The target is a lysozyme from Gammaproteobacteria.

Target sequence: MQISEKGLKKLKIYEGCSLTAYLCPARVWTIGYGHTRGVKPGDAITDEQATQFLLEDLAPVYLTIESNVKVPLTQGQFDALCSFIFNCGAGAFVRSTLLKKLNACDYKGAANEFMRWNQAGGRILPGLDARRASERTMFLS

Starting nanobody, numbered sequentially along the chain: QVQLQESGGGLVQAGGSLRLSCAVSGIDLKGFIMYWYRQAPGKQRELVAIIARNDKPLYADSAKGRFTISRDNTKNTVYLQMDNLKPEDTAVYYCNALKNLTSYWGQGTQVTVSS

This is the structural model for those sequences.
Amino acid sequence: MQISEKGLKKLKIYEGCSLTAYLCPARVWTIGYGHTRGVKPGDAITDEQATQFLLEDLAPVYLTIESNVKVPLTQGQFDALCSFIFNCGAGAFVRSTLLKKLNACDYKGAANEFMRWNQAGGRILPGLDARRASERTMFLS
Amino acid sequence: QVQLQESGGGLVQAGGSLRLSCAVSGIDLKGFIMYWYRQAPGKQRELVAIIARNDKPLYADSAKGRFTISRDNTKNTVYLQMDNLKPEDTAVYYCNALKNLTSYWGQGTQVTVSS
Repeated sequence: MQISEKGLKKLKIYEGCSLTAYLCPARVWTIGYGHTRGVKPGDAITDEQATQFLLEDLAPVYLTIESNVKVPLTQGQFDALCSFIFNCGAGAFVRSTLLKKLNACDYKGAANEFMRWNQAGGRILPGLDARRASERTMFLS
Repeated sequence: QVQLQESGGGLVQAGGSLRLSCAVSGIDLKGFIMYWYRQAPGKQRELVAIIARNDKPLYADSAKGRFTISRDNTKNTVYLQMDNLKPEDTAVYYCNALKNLTSYWGQGTQVTVSS
């Protein structure tokens, strides 16, 4: 299964895009929707190339889902998990109560677990609340 | 017209090897993300291997250490080398090409691994 056009559009909104290389706060050269592999100072890309890099960076996310989710997924559920894992990381997903509830066929319980993931650096971030709510809605659609 | 044509499937004994090919015509596969999927009877299609830009293949856990995806842009072809085959690898294998939300699928090639 692969992310849908609708899911990708929503992911792009939350990740933000730069068509020129910049140095992220962790001092890693970054371009597009958070792409870092092979990025050099002065690099510039088109919107199409930024989309292609995002699709490439979703490949390990797809494998994380394939390896760890043991129950059937709808396209909306798959898209929501893609957005969640891309933001929070594969390790966090694998250890999550979300995954445990999902693999127990508790889809509604898993959907509600999205709302717990609203912190960065120990602080609650309102932007993460909005993103988690959108991901939960996508998961339930 | 864009076409992806899988070949190289067949019947093989457990422990054997097969090399699948996906010949691409009508588009230049350079710049595409290339996938191998498989579907066993009565099961959902599952991801096997991914290759983008010829430099970082990725594998499902079931394929790691046994399967190798590669691409030859000069021949416009993607390969899946399958070694140490198991009966659980029996499936129809599909190649898939993706660029900027445009997706192309092959018709599949049957792989059957006998015990």

Every structure and outcome here comes from computational prediction, and none has been confirmed by experiment.

## I33L+L101F

In the starting binder, the first parent, I33 in CDR1 rests against target L55 and E56, and L101 in CDR3 against target E5 and L8. Is binding predicted to be better with I33L+L101F?

No, far worse, so the parent stays. The variant cannot be placed reliably on the target, leaving no contacts to show which change is responsible.

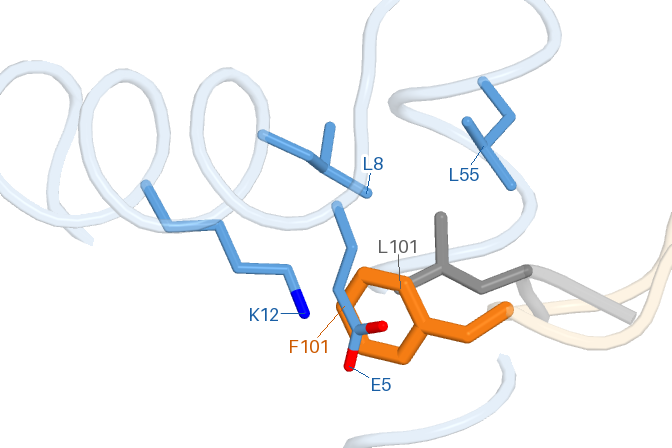
L101F near target E5, L8, K12 and L55, with the old side chain gray, the new one orange and target residues blue. These views use one predicted model apiece and draw its polar contacts as dashes; the text counts only contacts that most of the models share.

## A52I+T102E

Binder A52 in CDR2 touches target E56, while T102 in CDR3 has no steady partner. Is A52I+T102E bad news for binding?

No, predicted binding rises, and this becomes the parent. I52 still meets target E56, E102 makes no lasting contact, and binder R53 leaves target F53. Isoleucine may fill the space beside E56 more fully, though neither change is tested alone.

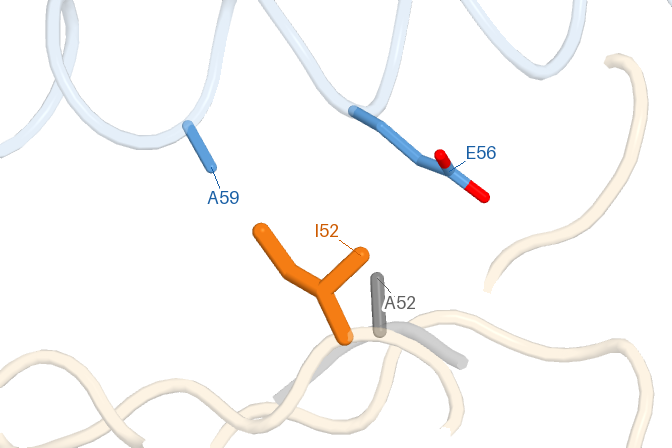
A52I beside target E56 and A59.

## K99L+N100L

In CDR3, binder K99 touches target Q52, while N100 touches target E48 and has a backbone hydrogen bond with Q52. Does K99L+N100L leave predicted binding increased, decreased or unchanged?

Essentially unchanged, and the parent stays. L100 keeps the bond and lies against target E48, T51 and Q52, but L99 only grazes Q52. A gain at one position may offset a loss at the other.

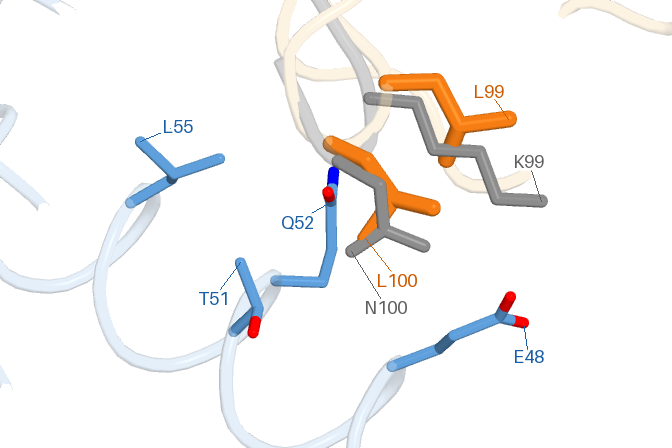
K99L+N100L with target E48, T51, Q52 and L55.

## L98Y+L101F

Binder L98 in CDR3 leans on target L55, and L101 on target E5 and L8. What should L98Y+L101F do to target engagement?

Weaker engagement is predicted, so both changes are dropped. The rings keep the leucines' partners, and binder R53 regains target F53. Aromatic bulk may fit less well here, but the contacts do not explain the loss.

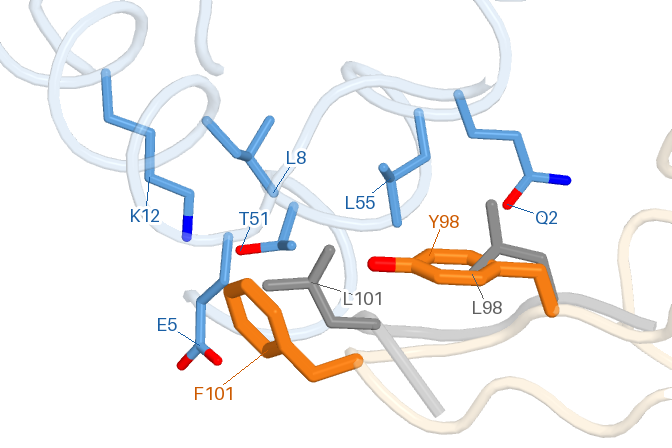
L98Y+L101F among target Q2, E5, L8 and L55.

## K56R+K99Y+N100L

Binder K56 in CDR2 has no steady contact, while K99 meets target Q52 and N100 meets target E48 and Q52. Is the binder expected to bind better with K56R+K99Y+N100L?

Yes, better, and all three changes carry forward. R56 reaches target R37 despite their like charges, Y99 stays against Q52, and L100 covers E48, T51 and Q52 with the backbone bond intact. Binder R53 gains a hydrogen bond to target H35 and contact with F53, while binder L101 loses target L8. Since N100L brings no gain alongside K99L, the difference probably involves Y99, R56 or both.

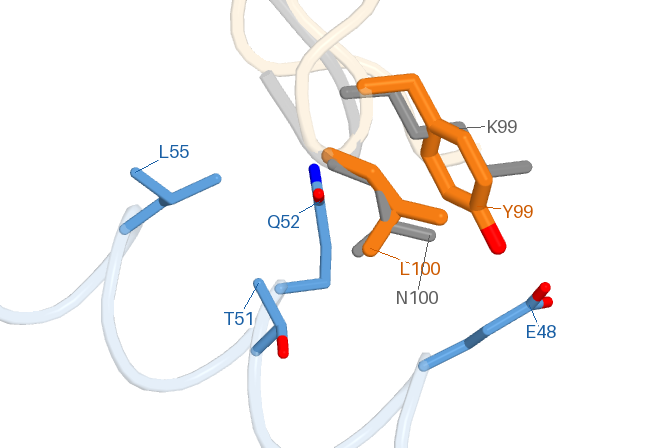
K99Y+N100L with target E48, T51, Q52 and L55.

## G31P

Binder G31 in CDR1 has a backbone hydrogen bond with target Q52. Does G31P spell trouble for binding?

No, the prediction is about neutral, and the parent stays. P31 keeps the bond, although binder D61 loses its hydrogen bond to target S67. The loop apparently does not need glycine's flexibility here.

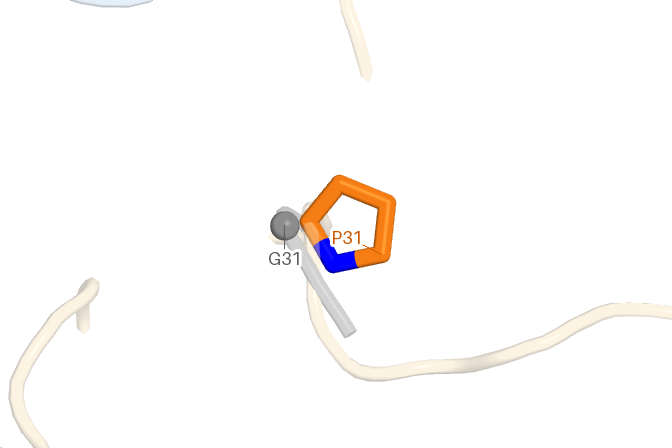
G31P, with no target residue close enough to draw.

## Y35E

Binder Y35 in CDR1 lies against target Q2 and Y62. Does predicted binding rise, fall or hold with Y35E?

It falls steeply, and the change is dropped. E35 has no steady partner. In the binder's framework, Y37 loses its hydrogen bond to target Q2, and L47 its packing against target Y62 and E66. New contacts from binder Y99 to target E48 and binder L101 to target L8 do not compensate. The ring probably supports this whole patch in a way that a smaller, charged side chain cannot.

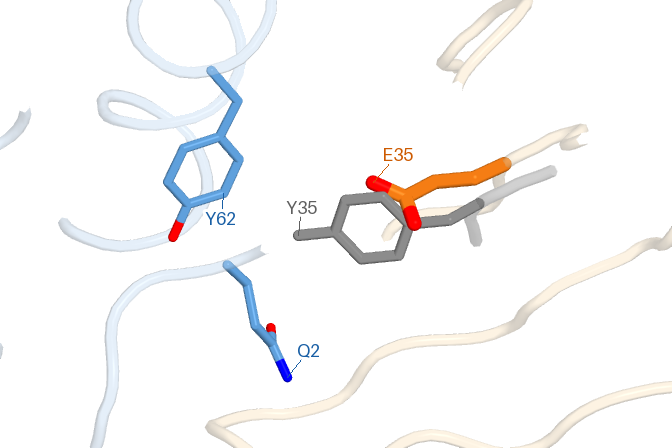
Y35E beside target Q2 and Y62.

## L98K

Binder L98 touches target L55 and has a backbone hydrogen bond with target Q52. What is the likely consequence of L98K for engagement?

Stronger engagement is predicted, making this the parent. K98 only brushes target Q2, Q52 and L55, so direct contacts do not explain the gain. A positive charge may suit a site rich in glutamates.

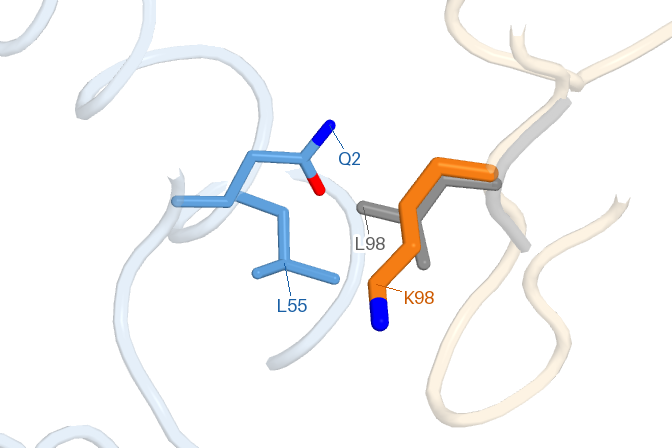
L98K near target Q2 and L55.

## G31R+I52L

Binder G31 has its backbone bond with target Q52, and I52 rests on target E56. Is modelled binding better with G31R+I52L?

No, about the same, so the parent stays. R31 makes only glancing contact with Q52, and L52 keeps E56. Binder R53 trades target H35 and F53 for Q52. Leucine seems a workable substitute for the similarly sized isoleucine.

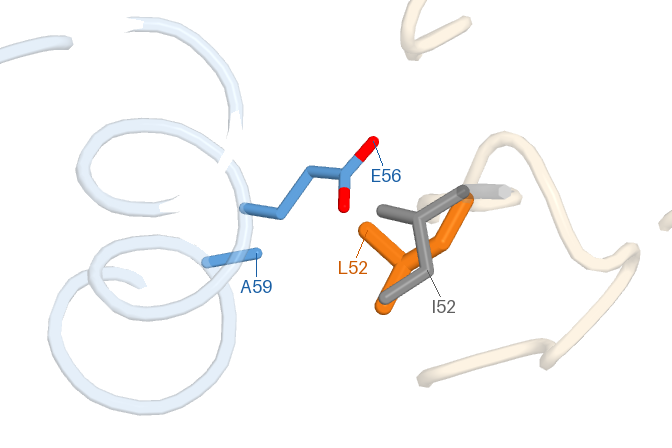
I52L beside target E56 and A59.

## I52Y

Binder I52 sits against E56 on a target helix. Is I52Y bad news for binding?

Yes, predicted binding suffers badly, and isoleucine stays. No dependable arrangement of the complex emerges. With alanine, isoleucine and leucine all accommodated, tyrosine is probably too large for this space.

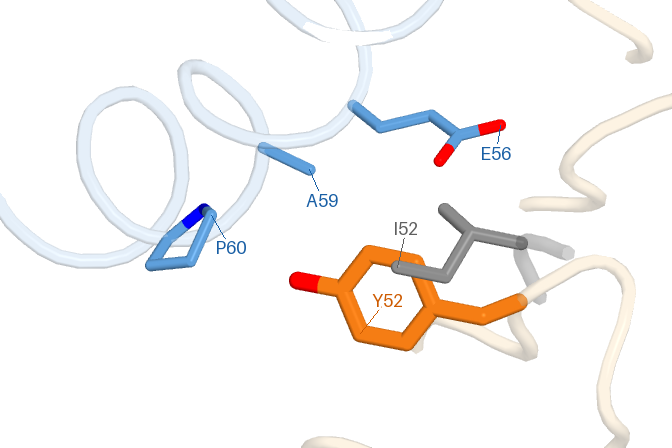
I52Y with target E56, A59 and P60.

## I33P+Y35H+L101V

Binder I33 contacts target L55 and E56, Y35 contacts target Q2 and Y62, and L101 contacts target E5. Is computed binding increased, decreased or unchanged by I33P+Y35H+L101V?

Greatly decreased, so the parent stays. The binder's placement becomes uncertain. Losing Y35 is a plausible cause, and proline may distort the backbone, but the effects cannot be separated.

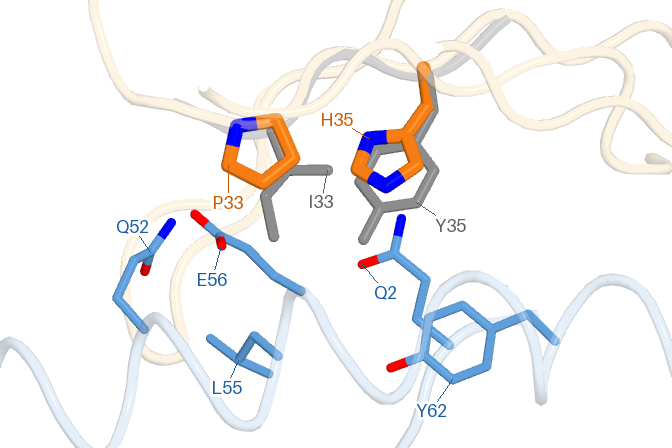
I33P+Y35H laid onto the parent's pose, near target Q2, L55, E56 and Y62.

## L58I+L100F

Binder L58 in CDR2 spans target A59, P60 and L63, and L100 spans target E48, T51 and Q52. How should engagement respond to L58I+L100F?

It is predicted to weaken, and neither change is kept. I58 loses A59, and F100 no longer packs against Q52, though the backbone bond survives. Binder L47 loses packing against target Y62 and E66, while binder K98 and Y99 gain contacts with target L55 and E48, respectively. Leucine's shape may fit better at one or both positions.

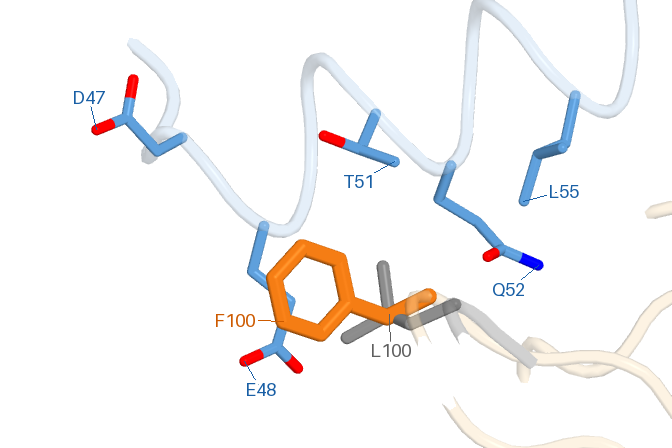
L100F among target E48, T51, Q52 and L55.

## I50F+R56Y

In CDR2, binder I50 sits on target A59 and L63, and R56 lies against the like-charged target R37. Does I50F+R56Y give better predicted binding?

No, much worse, and the parent stays. The variant finds no convincing position on the target. Phenylalanine may crowd the helix, although R56Y could also be responsible.

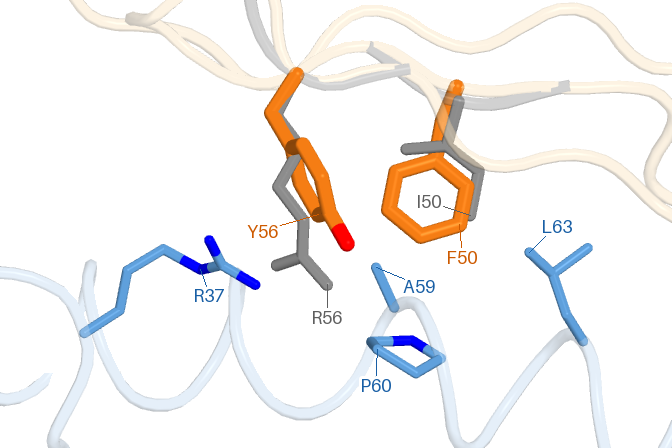
I50F+R56Y laid onto the parent's pose, near target R37, A59, P60 and L63.

## P57A+L101I

Binder P57 in CDR2 has no steady partner, and L101 touches target E5. Does P57A+L101I hurt binding?

No, predicted binding is about level, and the parent stays. A57 likewise lacks a partner, I101 only skims E5, and binder L58 loses target A59. Those particular contacts seem to matter little.

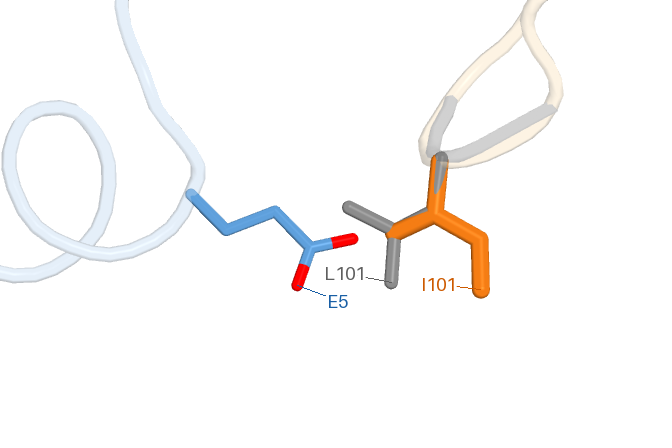
L101I beside target E5.

## I33V+Y35E+Y59F

Binder I33 meets target L55 and E56, Y35 meets target Q2 and Y62, and Y59 in CDR2 grazes target L63. Does I33V+Y35E+Y59F raise, lower or preserve predicted binding?

It lowers it sharply, and all three changes are dropped. No reliable bound arrangement is found. Y35E is very damaging alone and could account for this, so little can be said about the other changes.

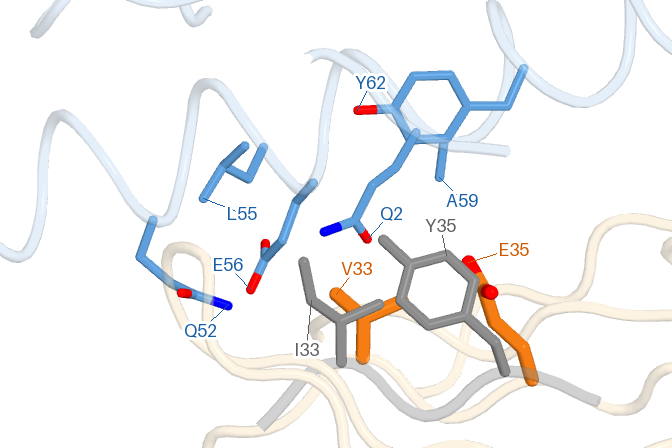
I33V+Y35E with target Q2, L55, E56 and Y62.

## Y35S+K98Y+L100T

Binder Y35 rests on target Q2 and Y62, K98 brushes target Q2, Q52 and L55, and L100 covers target E48, T51 and Q52. What should Y35S+K98Y+L100T mean for engagement?

Far weaker engagement is predicted, so the parent stays. S35 has no steady contact, T100 keeps only the backbone bond, and binder Y37 loses its bond to target Q2. Y98 settles against target Q2 and L55, and binder Q44 and Y99 reach target P72 and E48, respectively. The resemblance to Y35E suggests that the missing ring contributes, though giving up K98 may cost too.

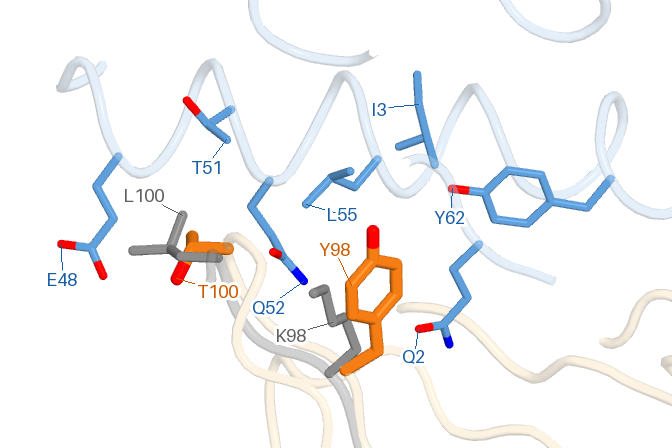
K98Y+L100T among target Q2, E48, T51, Q52 and L55.

## Y35F+N96L+L100N

Binder Y35 touches target Q2 and Y62, N96 in CDR3 hydrogen-bonds to Q2, and L100 touches target E48, T51 and Q52. Is binding expected to improve with Y35F+N96L+L100N?

No, it is predicted to worsen, and the parent stays. F35 keeps both partners, but L96 cannot make the side-chain bond to Q2. N100 loses packing against Q52, and binder L47 loses a backbone bond with target E66. Keeping a six-membered ring may explain why the loss is milder than in the other variants that replace Y35.

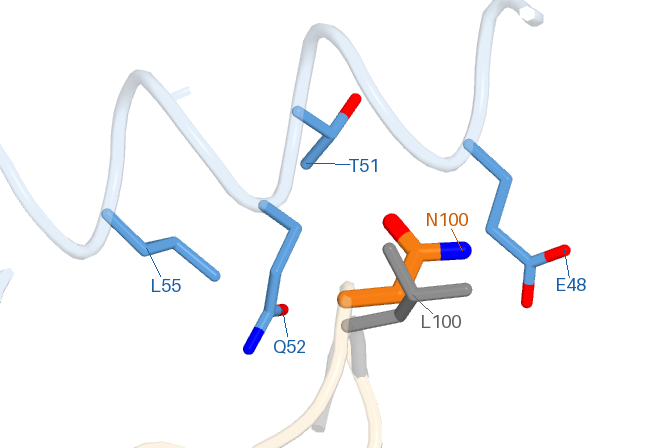
L100N with target E48, T51, Q52 and L55.

## What the predictions favor

The best design carries A52I+K56R+L98K+K99Y+N100L+T102E. Its interface is confidently modelled, and it is predicted to bind far better than the starting nanobody.

Final sequence: QVQLQESGGGLVQAGGSLRLSCAVSGIDLKGFIMYWYRQAPGKQRELVAIIIRNDRPLYADSAKGRFTISRDNTKNTVYLQMDNLKPEDTAVYYCNAKYLLESYWGQGTQVTVSS

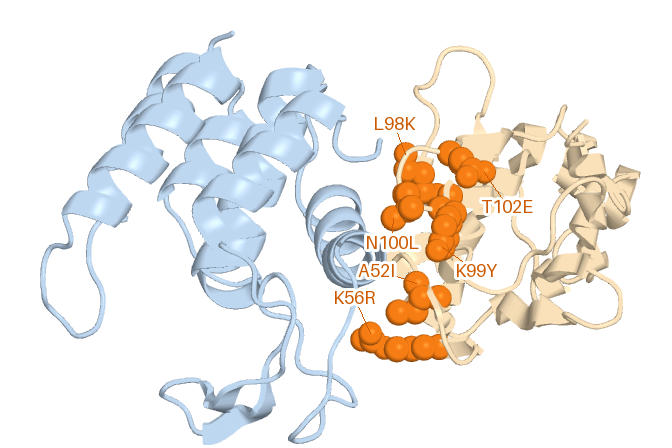
The final complex, with the target pale blue, the binder pale orange and side chains that differ from the start as orange spheres.

The predictions favor tyrosine at binder position 35, against target Q2 and Y62, with binder Y37 and N96 hydrogen-bonding to Q2. They also favor medium-sized aliphatic side chains along the target's helical surface from L55 to E66, supplied by binder I33, L47, I50, I52 and L58. Binder R53 adds a salt bridge to target E56 and a hydrogen bond to target H35, though no variant tests it directly.

In CDR3, lysine at 98 is the only change predicted to help in isolation. Binder Y99 and L100, over target E48, T51 and Q52, are favored as a group with binder R56. Binder positions 31 and 57 appear tolerant.

The clearest things to avoid, by these predictions, are glutamate at binder position 35 and tyrosine at 52. Other replacements of Y35, changes to I33 or N96, and aromatic rings at 50, 98, 100 or 101 also look unfavorable, although that evidence comes only from combined changes.